Student: This site on the anti-sigma factor antagonist from Hydrogenophilales bacterium 28-61-23 puts greasy helical surface beside a mix of positive and negative side chains. How does a nanobody satisfy both?

The target sequence: MQIKLEAAPNKAVLKLNGRFDFHSHRDFRTAYEDAMQETGVHEIVIDFQDVDYLDSSALGMLLLLREKSEAVGKTVSLTGLQGMVKQVLEIANFGKLFTVTG

The starting nanobody, numbered sequentially along its chain: QVQLVESGGGLVQAGGSLRLSCAASGRISSILWMGWFRQAPGKEREFVAVVFPSVGITDYAHSVKGRFTISRDNAKNTVYLQMNSLKPEDTAVYYCAVLAILFSGKEEEYWGQGTQVTVSS

This is the structural model for those sequences.
């Protein structure tokens, strides 16, 4: 999976591309750690527009990100949900845990 | 600051079973995930199984799903890999790994030295 970090006012956007599985754990951790270090950032946005696969490991990593972000007063939102990714996240009831936009 | 102690490897006949264990010790505040990886001769290290303790999620590589089970001891920082219906292609060095939050608040990844599993035909 490729990850692109884009800055915006008050938020950091992690644009994910490809398969979100446990093979991606180091790249995902590095990306959100970089976003967490920005003092002007209050929201971390995970953009799934270009994600074509998501499994249980990805759900685990998203939940860890949420816990870590809340500990430092930052929120996590999900955007670009479509196809299989949208269905998986709906079944897992992630709308109760994350703000979903777009 | 963190030590991983692996055990349970060995030589087993095809169709047999082994149980690996890995104990994490040191100045650990919490465990984010614990998992198993393996490396066969001449191949790259590959993912086998992972558990995310705080959220109760487990996952497996496709090649071991239905044959291997990852579990943990609730009272210890210990992870197990029950390996059933073993095949010669499961022959590898098996590594335990952990992502932990230390008492310092830092998030760090640690690896064991590996344990050999050999499955004879």
């Amino acid at each position: 999976m490729q990850i692109k970090l884009e800055a915006a006012p008050n938020k950091a956007v992690l644009k994910l591309n490809g398969r979100f599985d446990f093979h991606s754990h180091r790249d995902f951790r590095t990306a959100y750690e970089d976003a967490m270090q920005e003092t002007g950032v209050h929201e971390i946005v995970i953009d799934f527009q270009d994600v074509d696969y998501l499994d249980s490991s990805a759900l685990g990593m998203l939940l860890l990100l949420r816990e870590k972000s809340e500990a430092v007063g930052k929120t996590v939102s999900l955007t670009g949900l479509q196809g299989m990714v949208k269905q998986v996240l709906e079944i897992a009831n992630f709308g109760k845990l994350f703000t979903v936009t777009g | 600051q963190v030590q991983l102690v692996e055990s349970g490897g060995g030589l087993v006949q095809a169709g047999g079973s082994l149980r690996l264990s890995c104990a994490a010790s040191g100045r650990i505040s919490s465990i984010l995930w614990m998992g198993w990886f393996r490396q066969a001769p001449g191949k790259e290290r590959e993912f086998v199984a992972v558990v995310f303790p705080s959220v109760g999620i487990t996952d497996y590589a496709h090649s071991v799903k239905g044959r291997f089970t990852i579990s943990r001891d609730n009272a210890k920082n210990t992870v197990y890999l029950q390996m059933n219906s073993l095949k010669p292609e499961d022959t590898a060095v098996y590594y335990c790994a952990v992502l932990a939050i230390l008492f310092s608040g830092k998030e760090e990844e640690y690896w064991g030295q590996g344990t050999q599993v050999t499955v004879s035909s």

Tutor: We can compare swaps against the best design so far, the reference. Every structure and binding effect here is a computed guess, presumably sensible, but never measured.

Student: Take E107→Y in the binder's CDR3. The glutamate forms salt bridges with target R29 and K68, though it lies near the like-charged E33.

Tutor: The variant is predicted to bind much more weakly, with no reliable pose. Losing both bridges may leave this loop without an anchor.

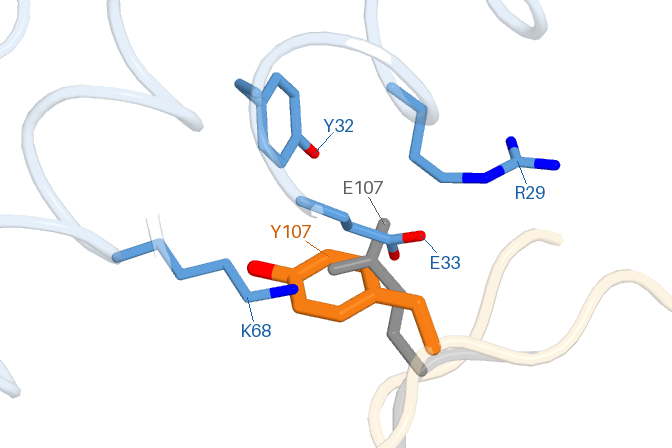
E107→Y laid onto the earlier pose near target R29, E33 and K68, with old side chains gray, new ones orange and target residues blue. In every panel, a dashed line is a polar contact in that particular model; only those that persist from model to model count as bonds in the text.

Student: What about L32→S, F52→Y and S54→T? Binder L32 rests on target L64, F52 lies against target F22, S57, G60, M61 and L64, and S54 grazes target L64 and E67.

Tutor: Predicted binding is far weaker. Y52 keeps its neighbors and hydrogen-bonds to the target's S57 backbone, and T54 changes little. S32 only brushes L64 and K68, while binder E107 loses its R29 bridge. Poorer hydrophobic cover could contribute, but the swaps can't be separated.

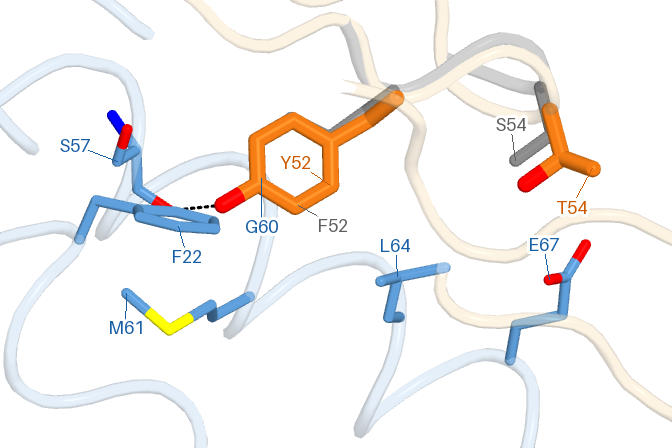
F52→Y and S54→T near target F22, S57, L64 and E67.

Student: Now L99→E, L102→D and E107→Y. Binder L99 leans on target R29, L102 has no lasting contact, and E107 has its two bridges.

Tutor: This combination is predicted to bind more tightly and becomes the reference. E99 bridges to target R29, while Y107 lies against R29, E33 and K68 and hydrogen-bonds to the last two. D102 makes no stable contact, and binder E109 loses its R29 bridge. Since the tyrosine fails alone, it may need E99 to take over pairing with the arginine.

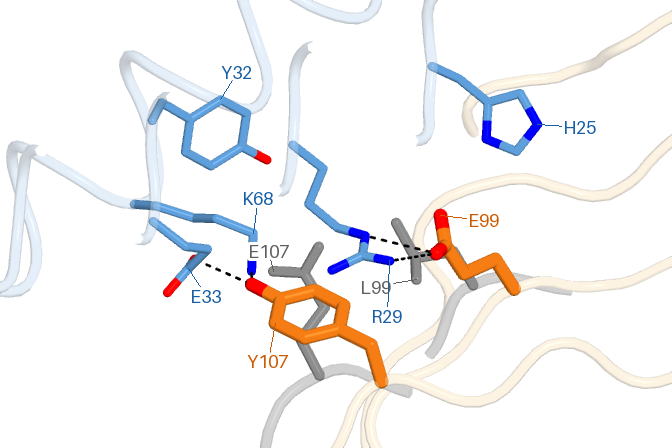
E107→Y and L99→E near target R29, E33 and K68.

Student: Suppose we make S29→F, S104→G and Y107→E. Neither binder serine holds the target, while the tyrosine spans target R29, E33 and K68.

Tutor: That is expected to bind more weakly. F29 and G104 find no partner. E107 bridges to K68 but puts negative charge near E33, making it the likeliest cause.

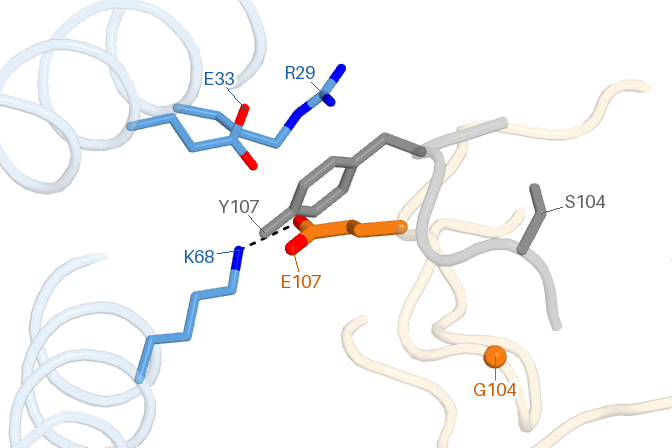
Y107→E and S104→G with target R29, E33 and K68.

Student: And Y107→E alone, replacing that same ring and its hydrogen bonds?

Tutor: Again the prediction is weaker binding, although E107 pairs with target K68 and binder E109 regains target R29. This isolates the tyrosine's value in the reference. It probably suits a patch of mixed charge because its hydroxyl can hydrogen-bond to either kind without repulsion.

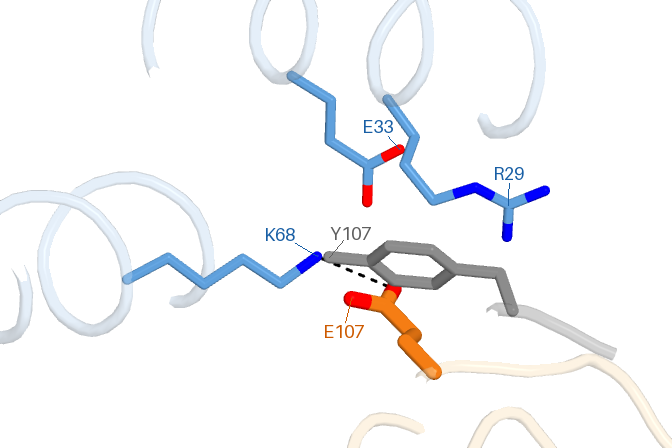
Y107→E beside target R29, E33 and K68.

Student: In CDR1, binder L32 rests on target L64. What does L32→D do?

Tutor: It is predicted to bind more tightly, so D32 joins the reference. The aspartate still touches L64 and adds a salt bridge to target K68. At this border between greasy and charged surface, a short acid apparently serves both.

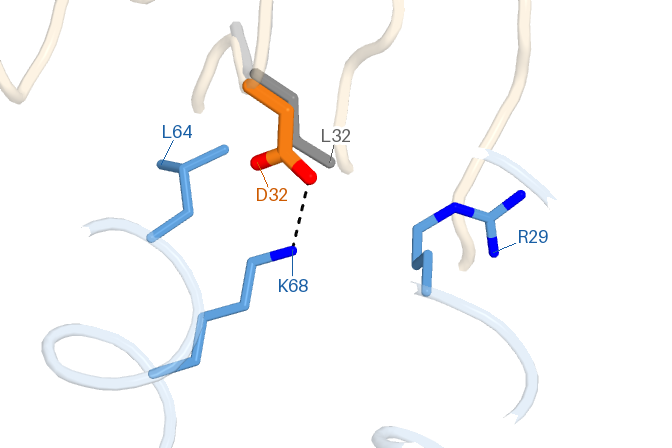
L32→D near target R29, L64 and K68.

Student: Consider V50→T, F52→L and D59→G in CDR2. Binder V50 and F52 contact target F22, with F52 also covering S57, G60 and M61. Binder D59 hydrogen-bonds to target S57, close to the like-charged D55.

Tutor: Modelled binding becomes much weaker, and no dependable pose emerges. Losing a ring, a nonpolar contact and hydrogen bonds together plausibly outweighs any relief from repulsion.

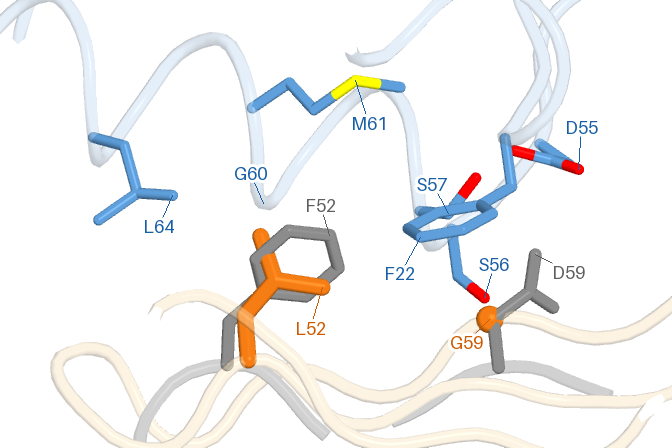
F52→L and D59→G near target F22, D55, S57 and M61.

Student: How about S29→A, where the binder's serine has no steady partner?

Tutor: Predicted binding is essentially unchanged. Alanine makes no lasting contact either, and the reference keeps serine.

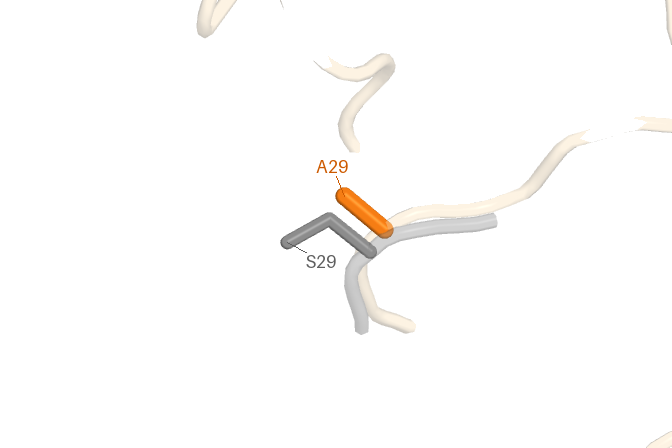
S29→A, with no target residue close enough to draw.

Student: Binder I101 just skims target K68. What follows from I101→T?

Tutor: It is predicted to bind about as well, and isn't adopted. T101 loses that touch, and binder Y107 loses its hydrogen bond to target E33, so neither seems essential.

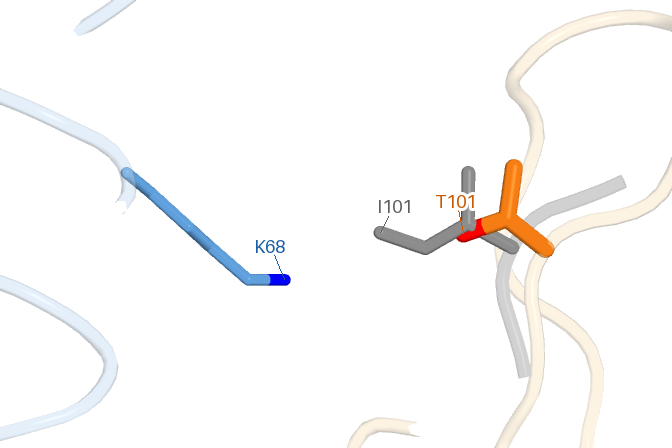
I101→T beside target K68.

Student: Next come D32→L, E99→L and Y107→E. The binder's two acids bridge to target K68 and R29 respectively, and the tyrosine touches both.

Tutor: Together they are predicted to bind more weakly. The leucines keep contact with target L64 and R29 but cannot pair charges. E107 bridges to both R29 and K68, again near E33. Spreading those duties over separate residues seems preferable.

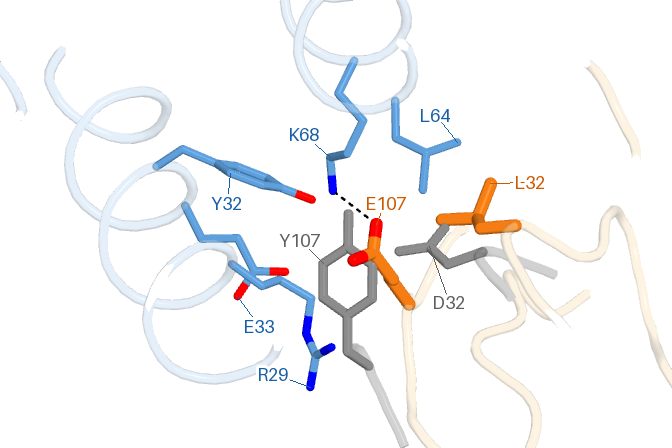
Y107→E and D32→L near target R29, E33, L64 and K68.

Student: What of D32→Y, V50→L and I57→P? Binder D32 meets target L64 and K68, V50 meets F22, and I57 lies along S56, G60 and L63.

Tutor: Expected binding falls sharply. Y32 touches target H25, R29 and L64 without the bridge, and P57 loses S56. L50 still touches target F22, but binder F47 and F52 no longer do, and binder W33 leaves target H25. The larger leucine may crowd this aromatic cluster, though the other swaps could also disturb it.

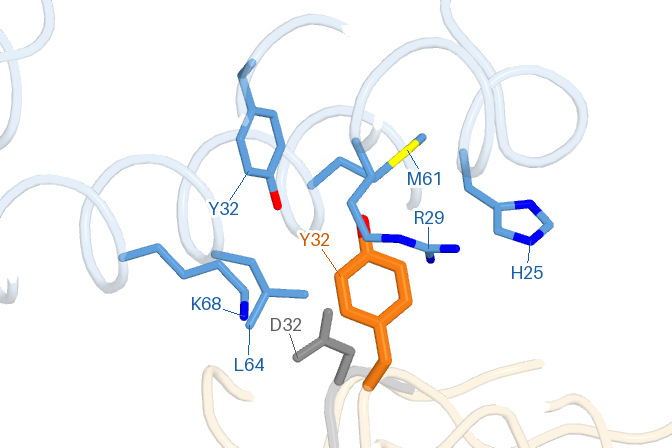
D32→Y near target H25, R29, L64 and K68.

Student: And K106→V, at a binder lysine with no persistent target contact?

Tutor: No real change in binding is predicted. Valine doesn't engage the target either, and lysine stays.

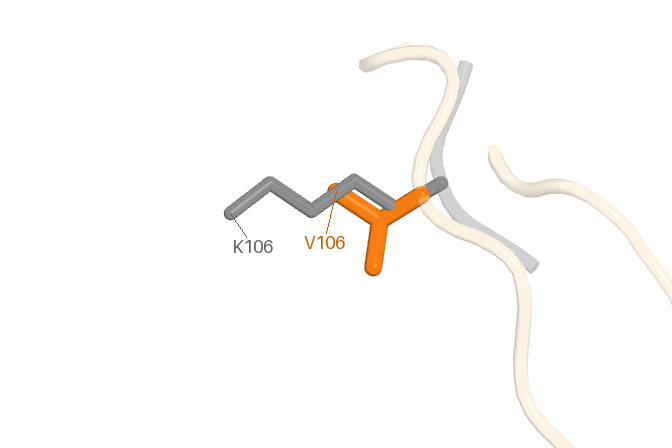
K106→V, with no target residue near enough to show.

Student: Take D32→N, I57→L and T58→G. Binder D32 bridges to target K68, I57 contacts S56, G60 and L63, and T58 grazes S56.

Tutor: This variant is predicted to bind more weakly. N32 offers K68 only a neutral hydrogen bond, L57 trades target S56 for L59, and G58 still grazes S56. Binder D59 and Y107 each lose a hydrogen bond. The missing charge and a shifted CDR2 could both matter.

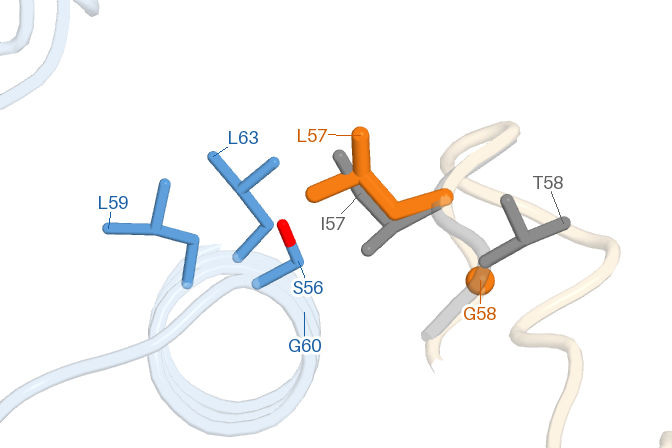
I57→L and T58→G near target S56, L59, G60 and L63.

Student: What happens with F52→R, V55→S and Y107→I? Binder F52 covers the target surface around F22 and M61, V55 touches target L63, and Y107 spans the charged patch.

Tutor: Far weaker binding is predicted, with no trustworthy pose. Arginine would bring charge onto a largely nonpolar surface, serine offers little to leucine, and isoleucine lacks tyrosine's hydroxyl. Any of these might be responsible.

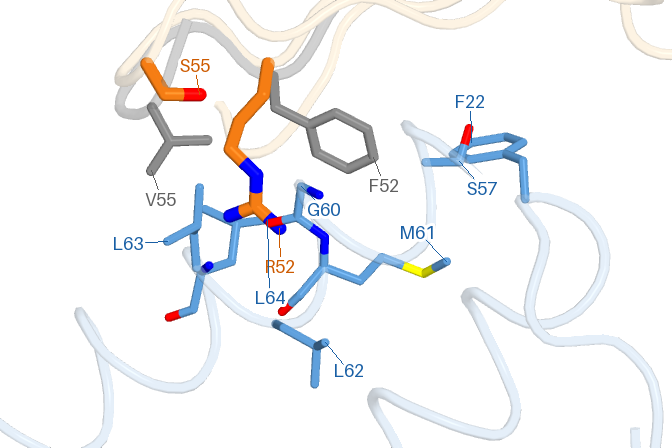
F52→R and V55→S laid onto the earlier pose near target F22, M61 and L63.

Student: Binder F103 has no consistent target contact. How does F103→E fare?

Tutor: Computed binding stays about level, and the reference stands. Glutamate finds no partner, which suggests that added negative charge needs suitable placement to help.

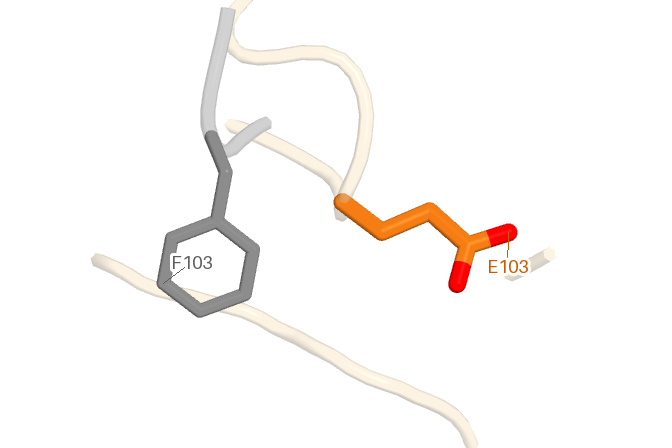
F103→E with the old binder laid onto the new pose and no target residue close enough to draw.

Student: Then D32→G, at the aspartate touching target L64 and K68?

Tutor: Glycine is predicted to bind more weakly. It scarcely reaches L64 and loses the bridge. Binder E99 picks up target K68 and binder E109 picks up R29, but E99 and Y107 no longer lie snugly against R29. The substitute bridges apparently don't compensate.

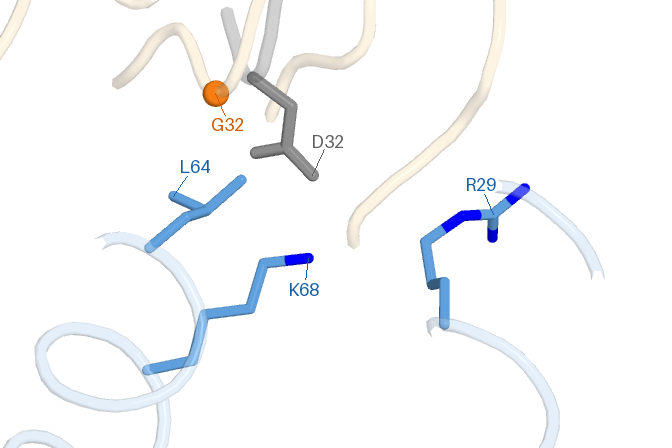
D32→G near target R29, L64 and K68.

Student: How about V50→S, S54→L and D59→S? Binder V50 touches target F22, while S54 and D59 hydrogen-bond to target E67 and S57 respectively.

Tutor: The prediction is much weaker binding, without a credible pose. Serine at 50 would cover F22 poorly, leucine cannot hydrogen-bond to E67, and serine at 59 may be too short. Their individual shares are unknown.

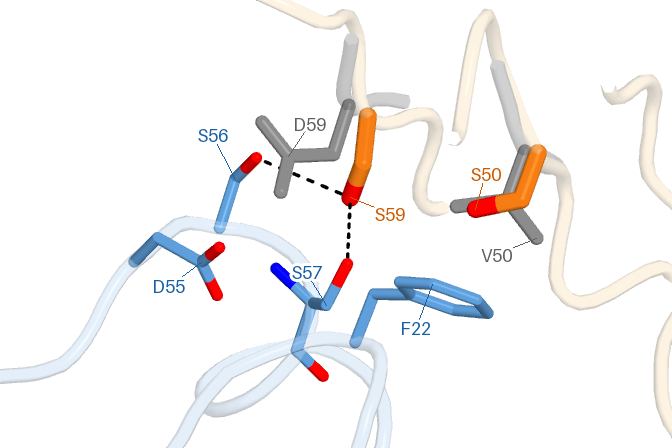
D59→S and V50→S near target F22, D55, S56 and S57.

Student: And D32→Y, V55→P and D59→E? Binder D32 pairs with target K68, V55 rests on L63, and D59 holds S57.

Tutor: These are expected to bind more weakly. Y32 touches target L64 and K68 without a bridge, and P55 loses contact. E59 hydrogen-bonds to the target's S56 backbone instead, remaining near D55. Binder S54 also loses target E67, and binder I57 loses S56 and L63, suggesting that CDR2 sits less well.

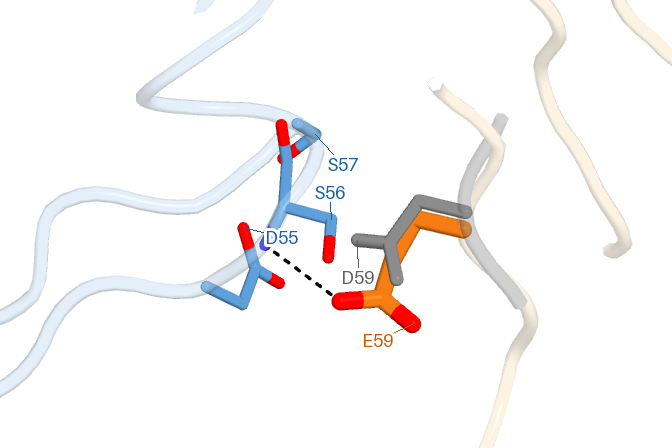
D59→E near target D55, S56 and S57.

Student: Which design comes out best overall?

Tutor: The one carrying L32→D, L99→E, L102→D and E107→Y. It is predicted to bind more tightly than the start, with a confidently modelled interface.

Its sequence: QVQLVESGGGLVQAGGSLRLSCAASGRISSIDWMGWFRQAPGKEREFVAVVFPSVGITDYAHSVKGRFTISRDNAKNTVYLQMNSLKPEDTAVYYCAVEAIDFSGKYEEYWGQGTQVTVSS

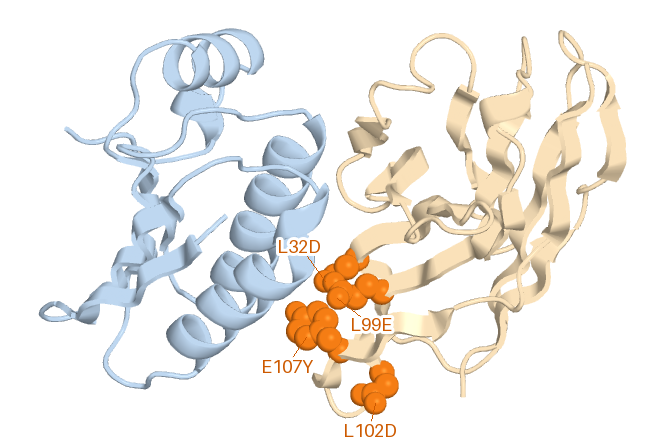
The final complex, with the target pale blue, the binder pale orange and side chains that differ from the start as orange spheres.

Student: So what does this target want from a binder?

Tutor: The predictions favor surrounding target F22 with binder W33, F37, F47, V50 and F52, and covering target L63 with binder V55 and I57. Binder S54 and D59 add hydrogen bonds to target E67 and S57. Every trial altering CDR2 is predicted to weaken binding, although each involves several swaps.

On the charged side, they favor binder acids at 32, 99 and 109, facing target K68, R29 and R26 respectively, with tyrosine at 107 between opposite charges. Single swaps support D32 and Y107, but the tyrosine is favored only alongside E99 and D102, whose separate contributions remain unresolved.

They argue against removing the charge at 32, installing Y107 alone, or disturbing the cluster around target F22. The single swaps at binder positions 29, 101, 103 and 106 make little predicted difference.